# Substitutions in a nanobody against an outer-membrane lipoprotein carrier protein

The target is the outer-membrane lipoprotein carrier protein of *Alcanivorax borkumensis*.

Target sequence: DATDDLLGRLQTLESMKGGFEQVVLDQSGTHMQEALGKFQVARGNRFYWLTETPYEQMAASDGTTVWVYDKDLEQVVVRPLSQDLGQTPALLFGGKPADVAKAFTISERDNRGAEVTYRLTPKGQDPLFDQLDVTFKGGQPASMRLQDALGQQTVIDFIGLTLNDGIDSSLFHFDPPEGTDVIQQQQ

Starting nanobody, numbered sequentially along the chain: DVQLVESGGGLVQAGGSLRLSCAASGFPVSKYDMYWGRQAPGKGREWVSGISALDGSTAYASSVKGRFTISRDNAKNTLYLQMNNLKPEDTALYYCAKINLSLPFFFNFDGFAYWGQGTQVTVSS

In silico complex, binder last:
């Protein structure tokens, strides 16, 4: 049962941190954009996701508030974490595993012993993306591939992961640098 | 200062057309994925249409496909939604949203977007 298998894997994750490499491809597989960065996620809908190249942008949550920072614009948008974010891949590893099963139809795309890929298809009408593939290698997350509603594919490879250890809780909050325009925005 | 200001809403008879505008300031619309969404009274927000910053590709919710067209004018820094063959079910507050390209797994209509105040569209029978 692919659902039980994936939820079982997610239930073992209290936290995850590391680097990432992201590539965006068009429908033909032509390489359109690369990004590099680092992240950490933890149980309780807490996350820190920093893109360092090509330009610095950050998203963070302490479980109740979300900060989205754009360094080039010197702006941060601050808003409550919406309960309607059930289809947001960013909460896959830091949210409740049962919520994943509510939001997605889950199937097993590939299983070669040490490497397993699950396909998550959003339930509901007119989702923002068509499918999300999550690959585990050696028992830990290795990559994700997202097919979005605009016809693009986004591939993220995780780099240098540390599981269930050594997170810095101060990263789940953002203190804007001087000169940053702070925009409070409601849901 | 990032701002999104929607306009062009109003009262229209079923079968009619409206063109909505979303004037952006503080950032170039060409560099961000931009969406239109709507919210009818007593209902949650609903994604309507999007346009990609990377290649200009467009997508539409099934309820509006074939009737609505999203576009942008980079020189005027403005996003548009042409709405044809309007139905009473299209009655809603319509708003535009800016999505960060560097955070693709964090975007959705409610979570990581910045959106405007909206413009009301009312379609009479």
């Amino acid at each position: 049962d692919a659902t039980d298998d994936l939820l079982g894997r997610l239930q073992t994750l209290e936290s995850m941190k590391g680097g990432f490499e992201q590539v965006v491809l068009d429908q033909s597989g032509t390489h359109m954009q690369e990004a590099l960065g680092k992240f950490q996620v933890a149980r309780g809908n807490r996350f820190y996701w920093l893109t360092e190249t090509p330009y610095e942008q950050m998203a963070a949550s302490d479980g109740t508030t979300v900060w989205v920072y754009d360094k080039d614009l010197e702006q941060v948008v601050v808003r409550p974490l919406s309960q309607d974010l059930g289809q947001t891949p960013a909460l896959l590893f830091g949210g409740k595993p049962a919520d994943v099963a509510k939001a997605f139809t889950i199937s097993e795309r590939d299983n070669r012993g040490a490497e397993v890929t699950y396909r998550l298809t959003p339930k509901g009408q007119d989702p923002l993306f068509d499918q999300l593939d999550v690959t585990f290698k050696g028992g830990q997350p290795a990559s994700m591939r997202l097919q979005d509603a605009l016809g693009q594919q986004t591939v993220i490879d995780f780099i240098g992961l540390t599981l269930n250890d050594g997170i810095d809780s101060s990263l789940f909050h953002f203190d804007p640098p001087e000169g940053t325009d702070v925009i409070q925005q409601q849901q | 200062d990032v701002q999104l200001v929607e306009s062009g809403g109003g009262l229209v008879q079923a079968g009619g057309s409206l063109r909505l505008s979303c004037a952006a300031s503080g950032f170039p619309v060409s560099k961000y994925d931009m969406y239109w969404g709507r919210q009818a009274p007593g209902k949650g927000r609903e994604w309507v249409s999007g346009i990609s910053a990377l290649d200009g590709s467009t997508a539409y919710a099934s309820s509006v496909k074939g009737r609505f067209t999203i576009s942008r004018d980079n020189a005027k820094n403005t996003l548009y939604l042409q709405m044809n063959n309007l139905k009473p079910e299209d009655t809603a507050l319509y708003y535009c949203a800016k999505i960060n390209l560097s955070l693709p797994f964090f975007f959705n209509f409610d979570g990581f977007a910045y959106w405007g105040q909206g413009t009301q569209v009312t379609v009479s029978s």

All structures here, and all verdicts on whether binding rises, falls or holds, are computed rather than measured.

## 1. F105R/F107Q

In the binder's CDR3, F105 lies against target P89, M144, L146 and I156, while F107 grazes target L128. Does the F105R/F107Q variant show enhanced predicted affinity over the starting sequence?

Result: No, comparable, so the start remains the parent sequence. R105 hydrogen-bonds to target Q22 and Q152, and Q107 meets target L128 and D148. These contacts may offset the lost hydrophobic ones.

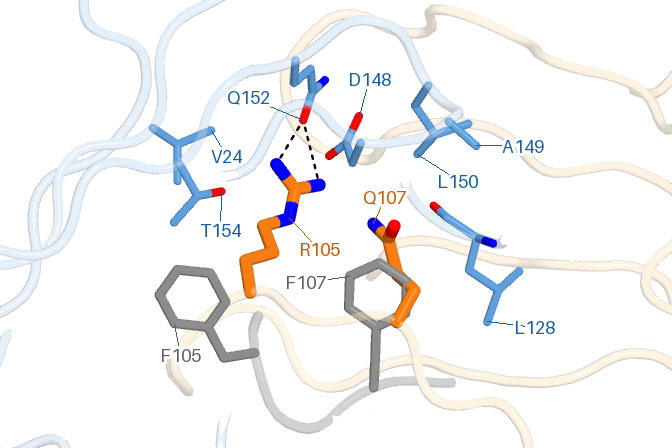
F105R/F107Q near target V24, L128, D148 and Q152, with old side chains gray, new ones orange and target residues blue. Throughout, dashed lines are the polar contacts of just the one model drawn; some don't hold up in repeat predictions, and the text doesn't count them.

## 2. G111D

G111 in CDR3 only brushes target R79 and L85. Would G111D tighten or loosen the modelled grip on the target?

Result: Tighten it, and this variant becomes the parent sequence. D111 hydrogen-bonds to the backbone of target S82, while its own backbone bonds to target R79. The carboxylate probably supplies an anchor that glycine cannot.

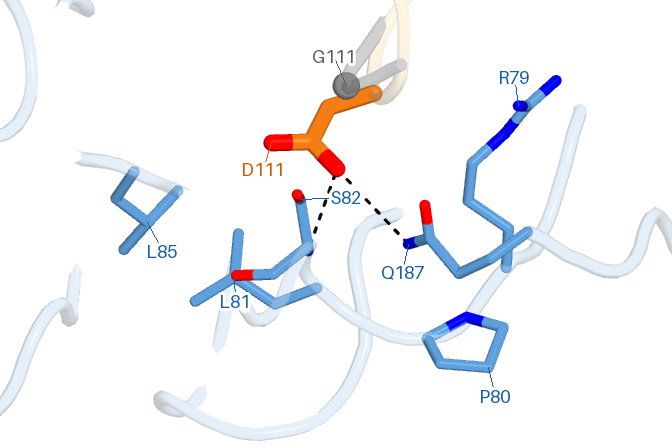
G111D beside target R79, L81, S82 and L85.

## 3. N100I

N100 in CDR3 rests against target V68. Is the target predicted to be bound less tightly after N100I?

Result: No, about as tightly, and N100 stays. Isoleucine touches target Q57 as well as V68, but binder F109 and F112 lose some packing, which may cancel any gain.

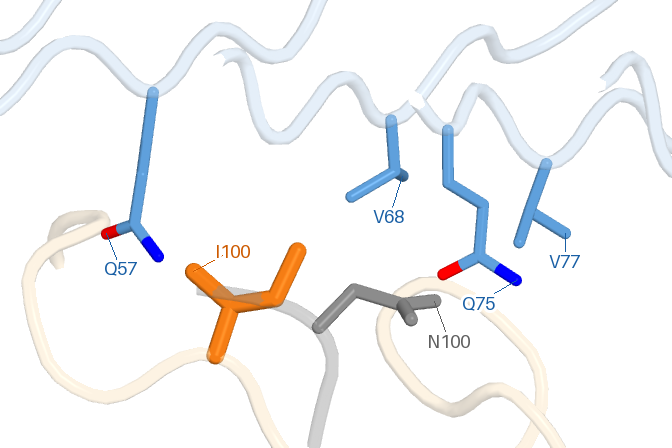
N100I with target Q57, V68, Q75 and V77.

## 4. Y32F

Y32 in CDR1 hydrogen-bonds to target D70 and leans on target L73. True or false: Y32F strengthens predicted binding.

Result: False; it is essentially unchanged, and Y32 is retained. Phenylalanine keeps the contact with target L73 but loses the hydrogen bond, suggesting that the hydroxyl adds little.

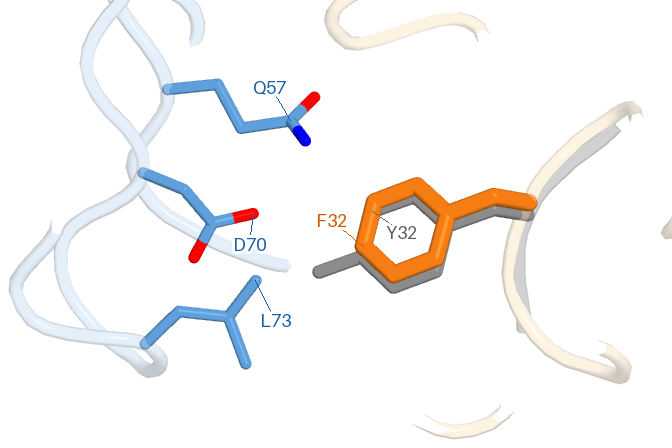
Y32F near target Q57, D70 and L73.

## 5. L101Q/F107Y

In CDR3, L101 contacts target Q57, M58, A59 and V68, and F107 contacts target F47. Assess whether L101Q/F107Y damages computed binding.

Result: It doesn't; predicted binding improves, and both substitutions enter the parent sequence. Q101 only skims target Q57, while Y107 settles among target L128, F129 and L146 and hydrogen-bonds to target D148. Tyrosine seems suited to a hydrophobic patch with an acidic edge, though this variant cannot divide the credit.

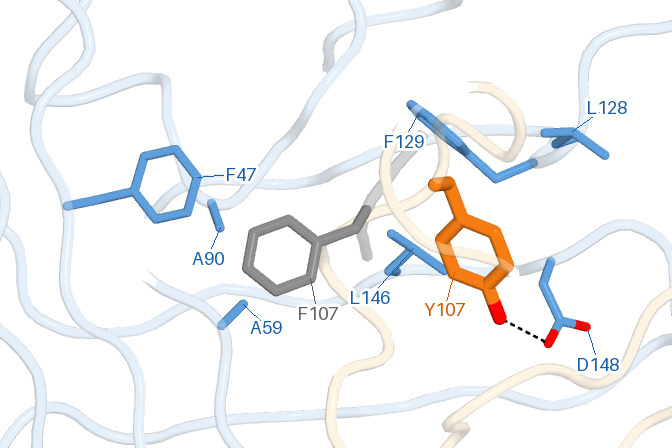
F107Y among target F47, L128, F129, L146 and D148.

## 6. F106V

F106 in CDR3 sits against target F47, W49, A59 and A90. Does the F106V variant show enhanced predicted affinity over the parent sequence?

Result: Yes, enhanced, and V106 is carried forward. Valine makes no lasting target contact, and binder N100 switches its hydrogen bond from target Q57 to D70. The contacts do not readily explain the gain; perhaps a smaller side chain lets the loop seat better.

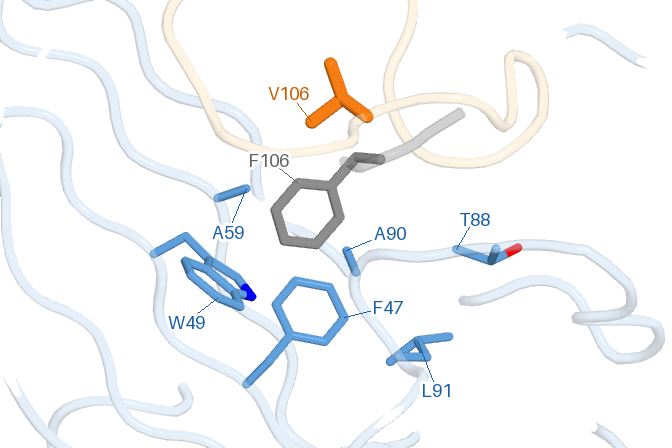
F106V with target F47, W49, A59 and A90.

## 7. F105M

Binder F105 nestles among target P89, M144, L146, T154 and I156. Would F105M tighten or loosen the predicted grip?

Result: Neither, likely, so F105 remains. Methionine contacts target W49, P89, F93, M144 and I156 and forms a backbone hydrogen bond with target A90. A flexible hydrophobic chain appears to serve as well as the ring.

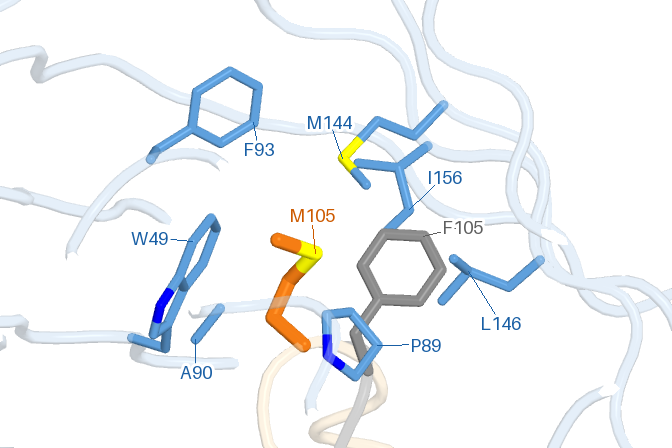
F105M among target W49, P89, F93, M144 and I156.

## 8. P104L/F112L

In CDR3, P104 touches target F20, W49 and I156, and F112 touches target F47, A59, V66 and T88. Is the target expected to be held less tightly after P104L/F112L?

Result: Yes, less tightly, and the pair is dropped. The binder shifts position. L104 keeps target I156 and bonds backbone to backbone with target A90, but L112 merely grazes target R79 and Q185. Losing proline's rigidity, the aromatic packing or both could be responsible.

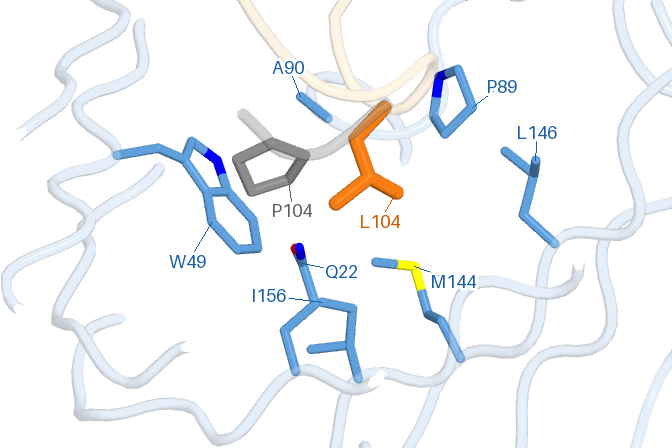
P104L near target W49, A90 and I156, with the old binder laid onto the new pose.

## 9. Y107F/D111G

Binder Y107 hydrogen-bonds to target D148 amid P89, L128, F129 and L146, while binder D111 engages target R79, L81 and S82. True or false: Y107F/D111G strengthens modelled binding.

Result: False; predicted binding gets far weaker, and the parent sequence stands. F107 touches only target L146 and T154, and G111 keeps just its backbone bond to target R79. The missing side-chain hydrogen bonds are a likely cause, although their effects are mixed here.

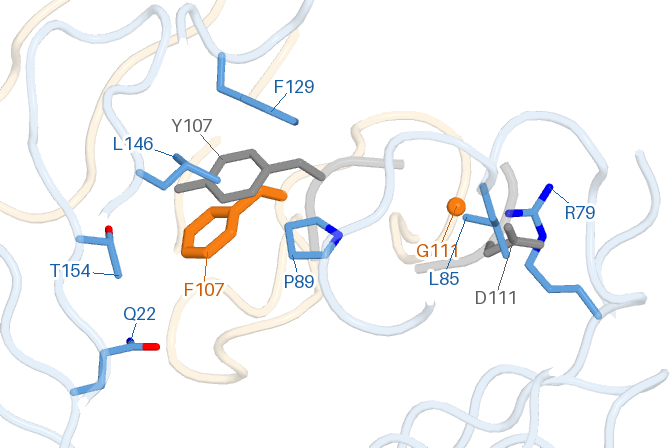
Y107F/D111G with target R79, L85, L146 and T154.

## 10. D111G

Binder D111 lies along target L81 and bonds to the backbone of target S82. Assess whether D111G alone damages predicted binding.

Result: It does; computed binding suffers, so D111 stays. Glycine retains only the backbone bond to target R79, supporting a role for the aspartate side chain. The drop is smaller than in variant 9, which suggests that binder Y107 also contributes.

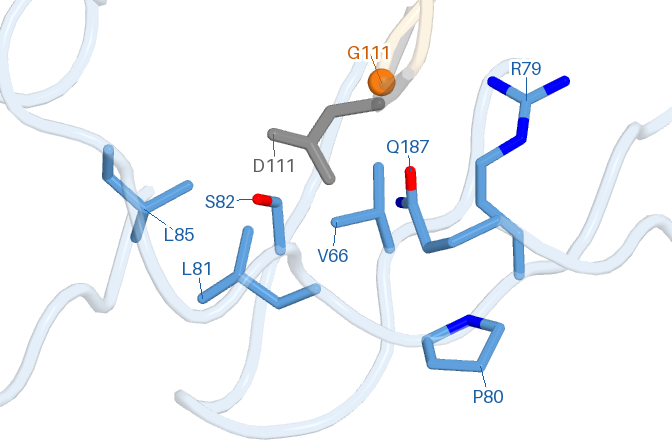
D111G beside target R79, L81 and S82.

## 11. K31Y/A59V

K31 in CDR1 forms a salt bridge with target D72 and touches target Y55; A59 in CDR2 touches target L150. Does the K31Y/A59V variant show enhanced computed affinity?

Result: No, diminished, and neither substitution is kept. Y31 loses the salt bridge and scarcely reaches target Y55, while V59 contacts target A149 and L150. Either the lost charge pair or the added bulk might account for the decline.

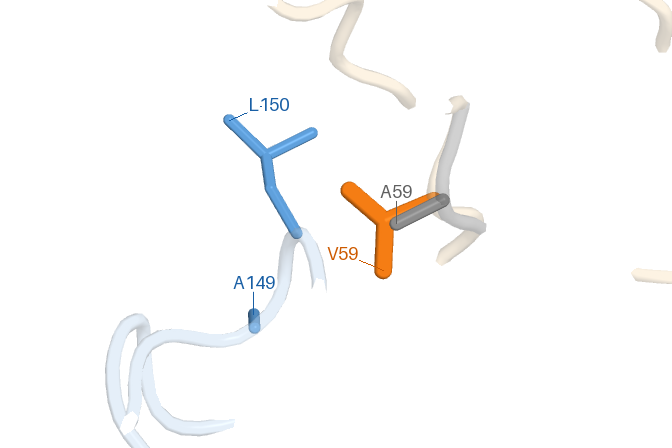
Binder A59V next to target A149 and L150.

## 12. F109W

F109 in CDR3 rests on target L128. Would F109W tighten or loosen the modelled grip?

Result: Loosen it slightly, so F109 is retained. Tryptophan touches the same residue and finds no new partner. Binder W47 loses its hydrogen bond to the backbone of target D126, hinting that the larger ring disturbs the surrounding fit.

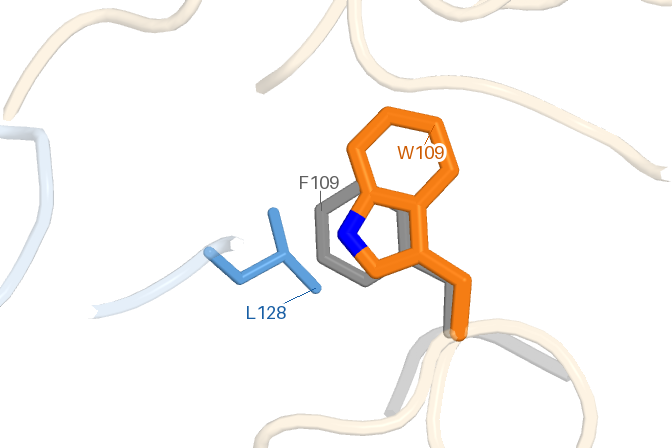
F109W beside target L128.

## 13. N108K

N108 in CDR3 sits against target T88 and hydrogen-bonds to it. Is the target predicted to be bound less tightly after N108K?

Result: Yes, much less tightly, and N108 stays. Lysine finds no stable partner, and binder D33 and Y35 lose contact with target L150. A long, charged side chain probably cannot reproduce asparagine's close polar fit.

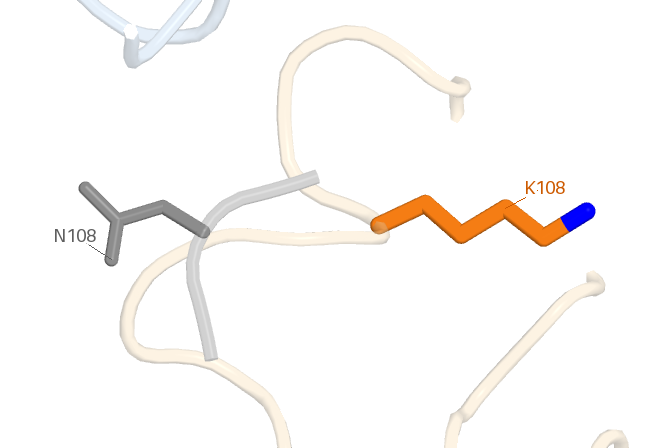
N108K, with the old binder laid onto the new pose and no target residue near enough to draw.

## 14. D55K/D110Q

D55 in CDR2 lies against the similarly charged target D26, and the backbone of D110 in CDR3 bonds to target R79. True or false: D55K/D110Q strengthens predicted binding.

Result: False; it is essentially unchanged, and the pair is not adopted. K55 forms a salt bridge with target D26 and touches target M32. Q110 keeps the backbone bond and meets target Q187. The new charge pair may be worth little in competition with water, or the substitutions may offset each other.

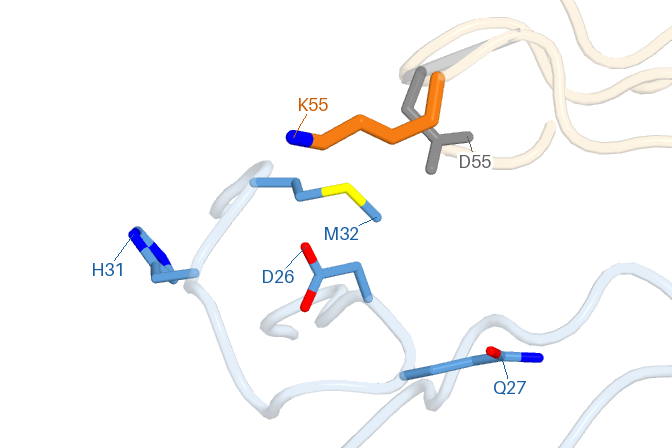
D55K near target D26, Q27, H31 and M32.

## 15. Q101L

Binder Q101 now hydrogen-bonds through its backbone to target Q22. Assess whether Q101L damages modelled binding.

Result: It does; predicted binding suffers, and Q101 remains. Leucine touches target Q33 without recovering its earlier contacts. The bond to target Q22 disappears, as does that between binder N100 and target D70. Glutamine thus helps in this parent sequence, possibly by shaping the loop.

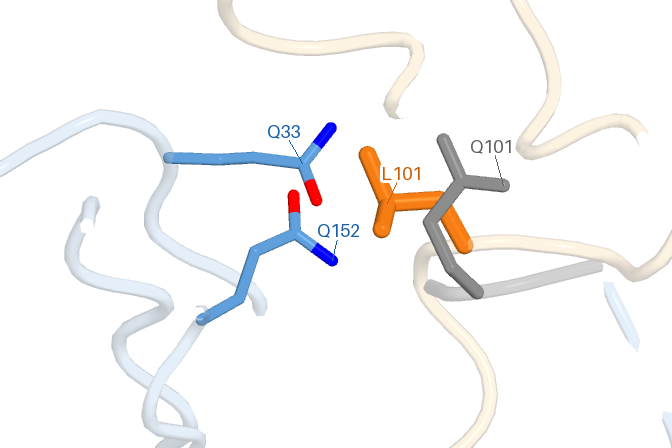
Q101L with target Q33 and Q152.

## 16. K31V/S102H

Binder K31 contacts target D72 and Y55, and the backbone of S102 in CDR3 bonds to target Q22 and T51. Does the K31V/S102H variant show enhanced predicted affinity?

Result: No, comparable, and the parent sequence is unchanged. V31 has no lasting target contact. H102 keeps the backbone bonds, also bonds to target Q57, and lies against target P54 and Y55. Either the salt bridge to target D72 is dispensable or histidine compensates for its loss.

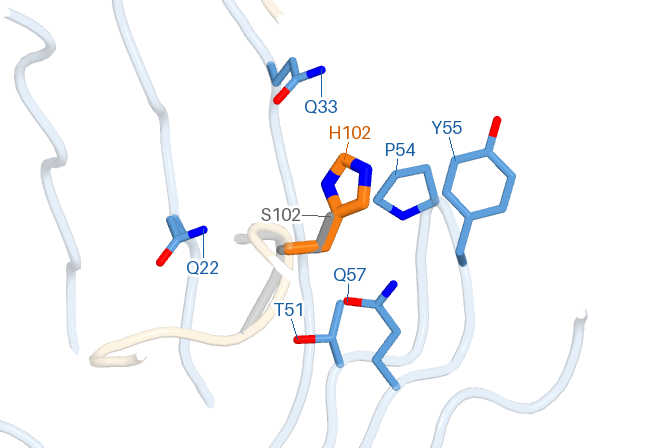
S102H among target Q22, T51, P54, Y55 and Q57.

## 17. N108F

Binder N108 has target T88 as its hydrogen-bonding partner. Would N108F tighten or loosen the computed grip?

Result: Loosen it, so N108 is kept. Phenylalanine leaves target T88 for P89, L128, F129 and L146, the patch that binder Y107 occupies in the parent sequence. Both lysine and phenylalanine give up the hydrogen bond, suggesting that it matters more than extra hydrophobic contact.

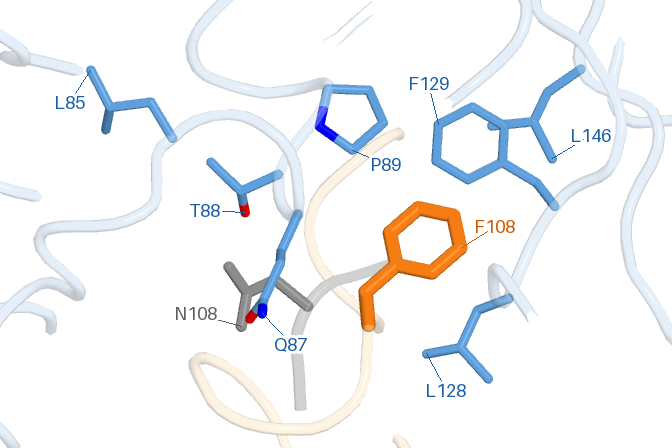
N108F near target T88, P89, L128, F129 and L146.

## 18. D33T

D33 in CDR1 touches target L150. Is the target expected to be bound less tightly after D33T?

Result: No, about equally tightly, and D33 stays. Threonine makes only glancing contact with target L150, so close packing by this position seems to count for little.

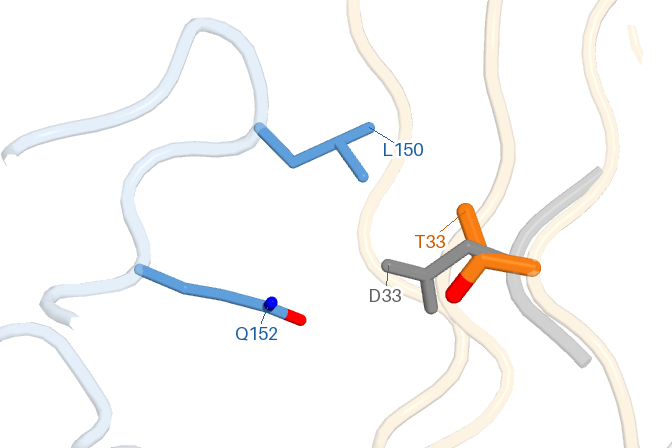
D33T beside target L150 and Q152.

## 19. T58W

T58 in CDR2 hardly reaches target L150. True or false: T58W strengthens predicted binding.

Result: False; it is essentially unchanged, and T58 is retained. Tryptophan also only skims target L150, probably because the side chain points away from the interface.

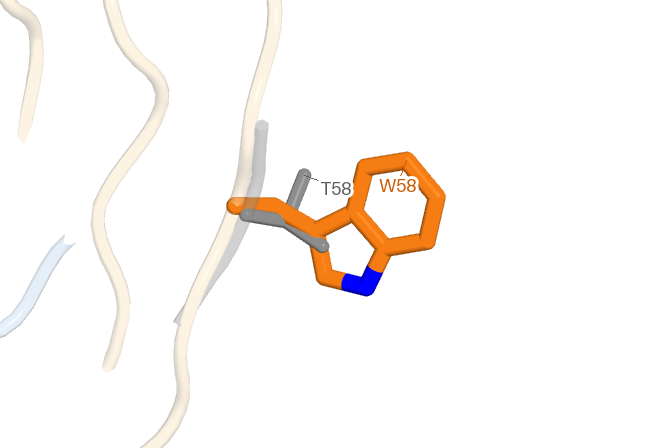
T58W, with no target residue close enough to draw.

## The final design

The best design carries L101Q/F106V/F107Y/G111D, all in CDR3. It is predicted to bind far better than the starting nanobody, and its interface is modelled with confidence.

Final sequence: DVQLVESGGGLVQAGGSLRLSCAASGFPVSKYDMYWGRQAPGKGREWVSGISALDGSTAYASSVKGRFTISRDNAKNTLYLQMNNLKPEDTALYYCAKINQSLPFVYNFDDFAYWGQGTQVTVSS

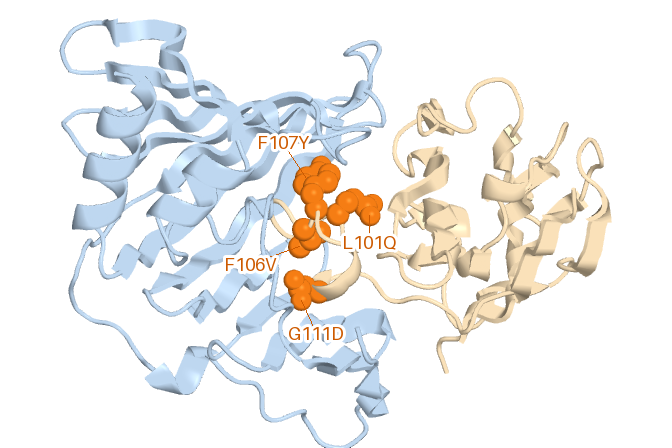
The final complex, with the target pale blue, the binder pale orange and side chains that differ from the start as orange spheres.

## What does this target want from a binder?

The predictions favor a CDR3 that combines hydrophobic packing with well-placed polar anchors. The clearest preferences are for aspartate at binder position 111, bonding to the backbone of target S82, and asparagine at 108, bonding to target T88. Tyrosine at 107, which covers the patch around target L128 and F129 while bonding to D148, also appears favored, though it is never changed alone. Glutamine at 101 and valine at 106 do better than leucine and phenylalanine respectively, perhaps through the shape of the loop.

Binder P104, F105 and F112 cover hydrophobic residues on the target's strands. Position 105 accepts methionine, and even arginine alongside F107Q in the starting sequence, whereas replacing P104 and F112 together with leucine lowers predicted binding.

The predictions also argue against lysine or phenylalanine at binder position 108, glycine at 111, the K31Y/A59V pair and, mildly, tryptophan at 109. The other substitutions tried in CDR1 and CDR2 change little, even when they create a salt bridge. Overall, the models favor preserving the CDR3 anchors over adding bulk for the sake of more contact.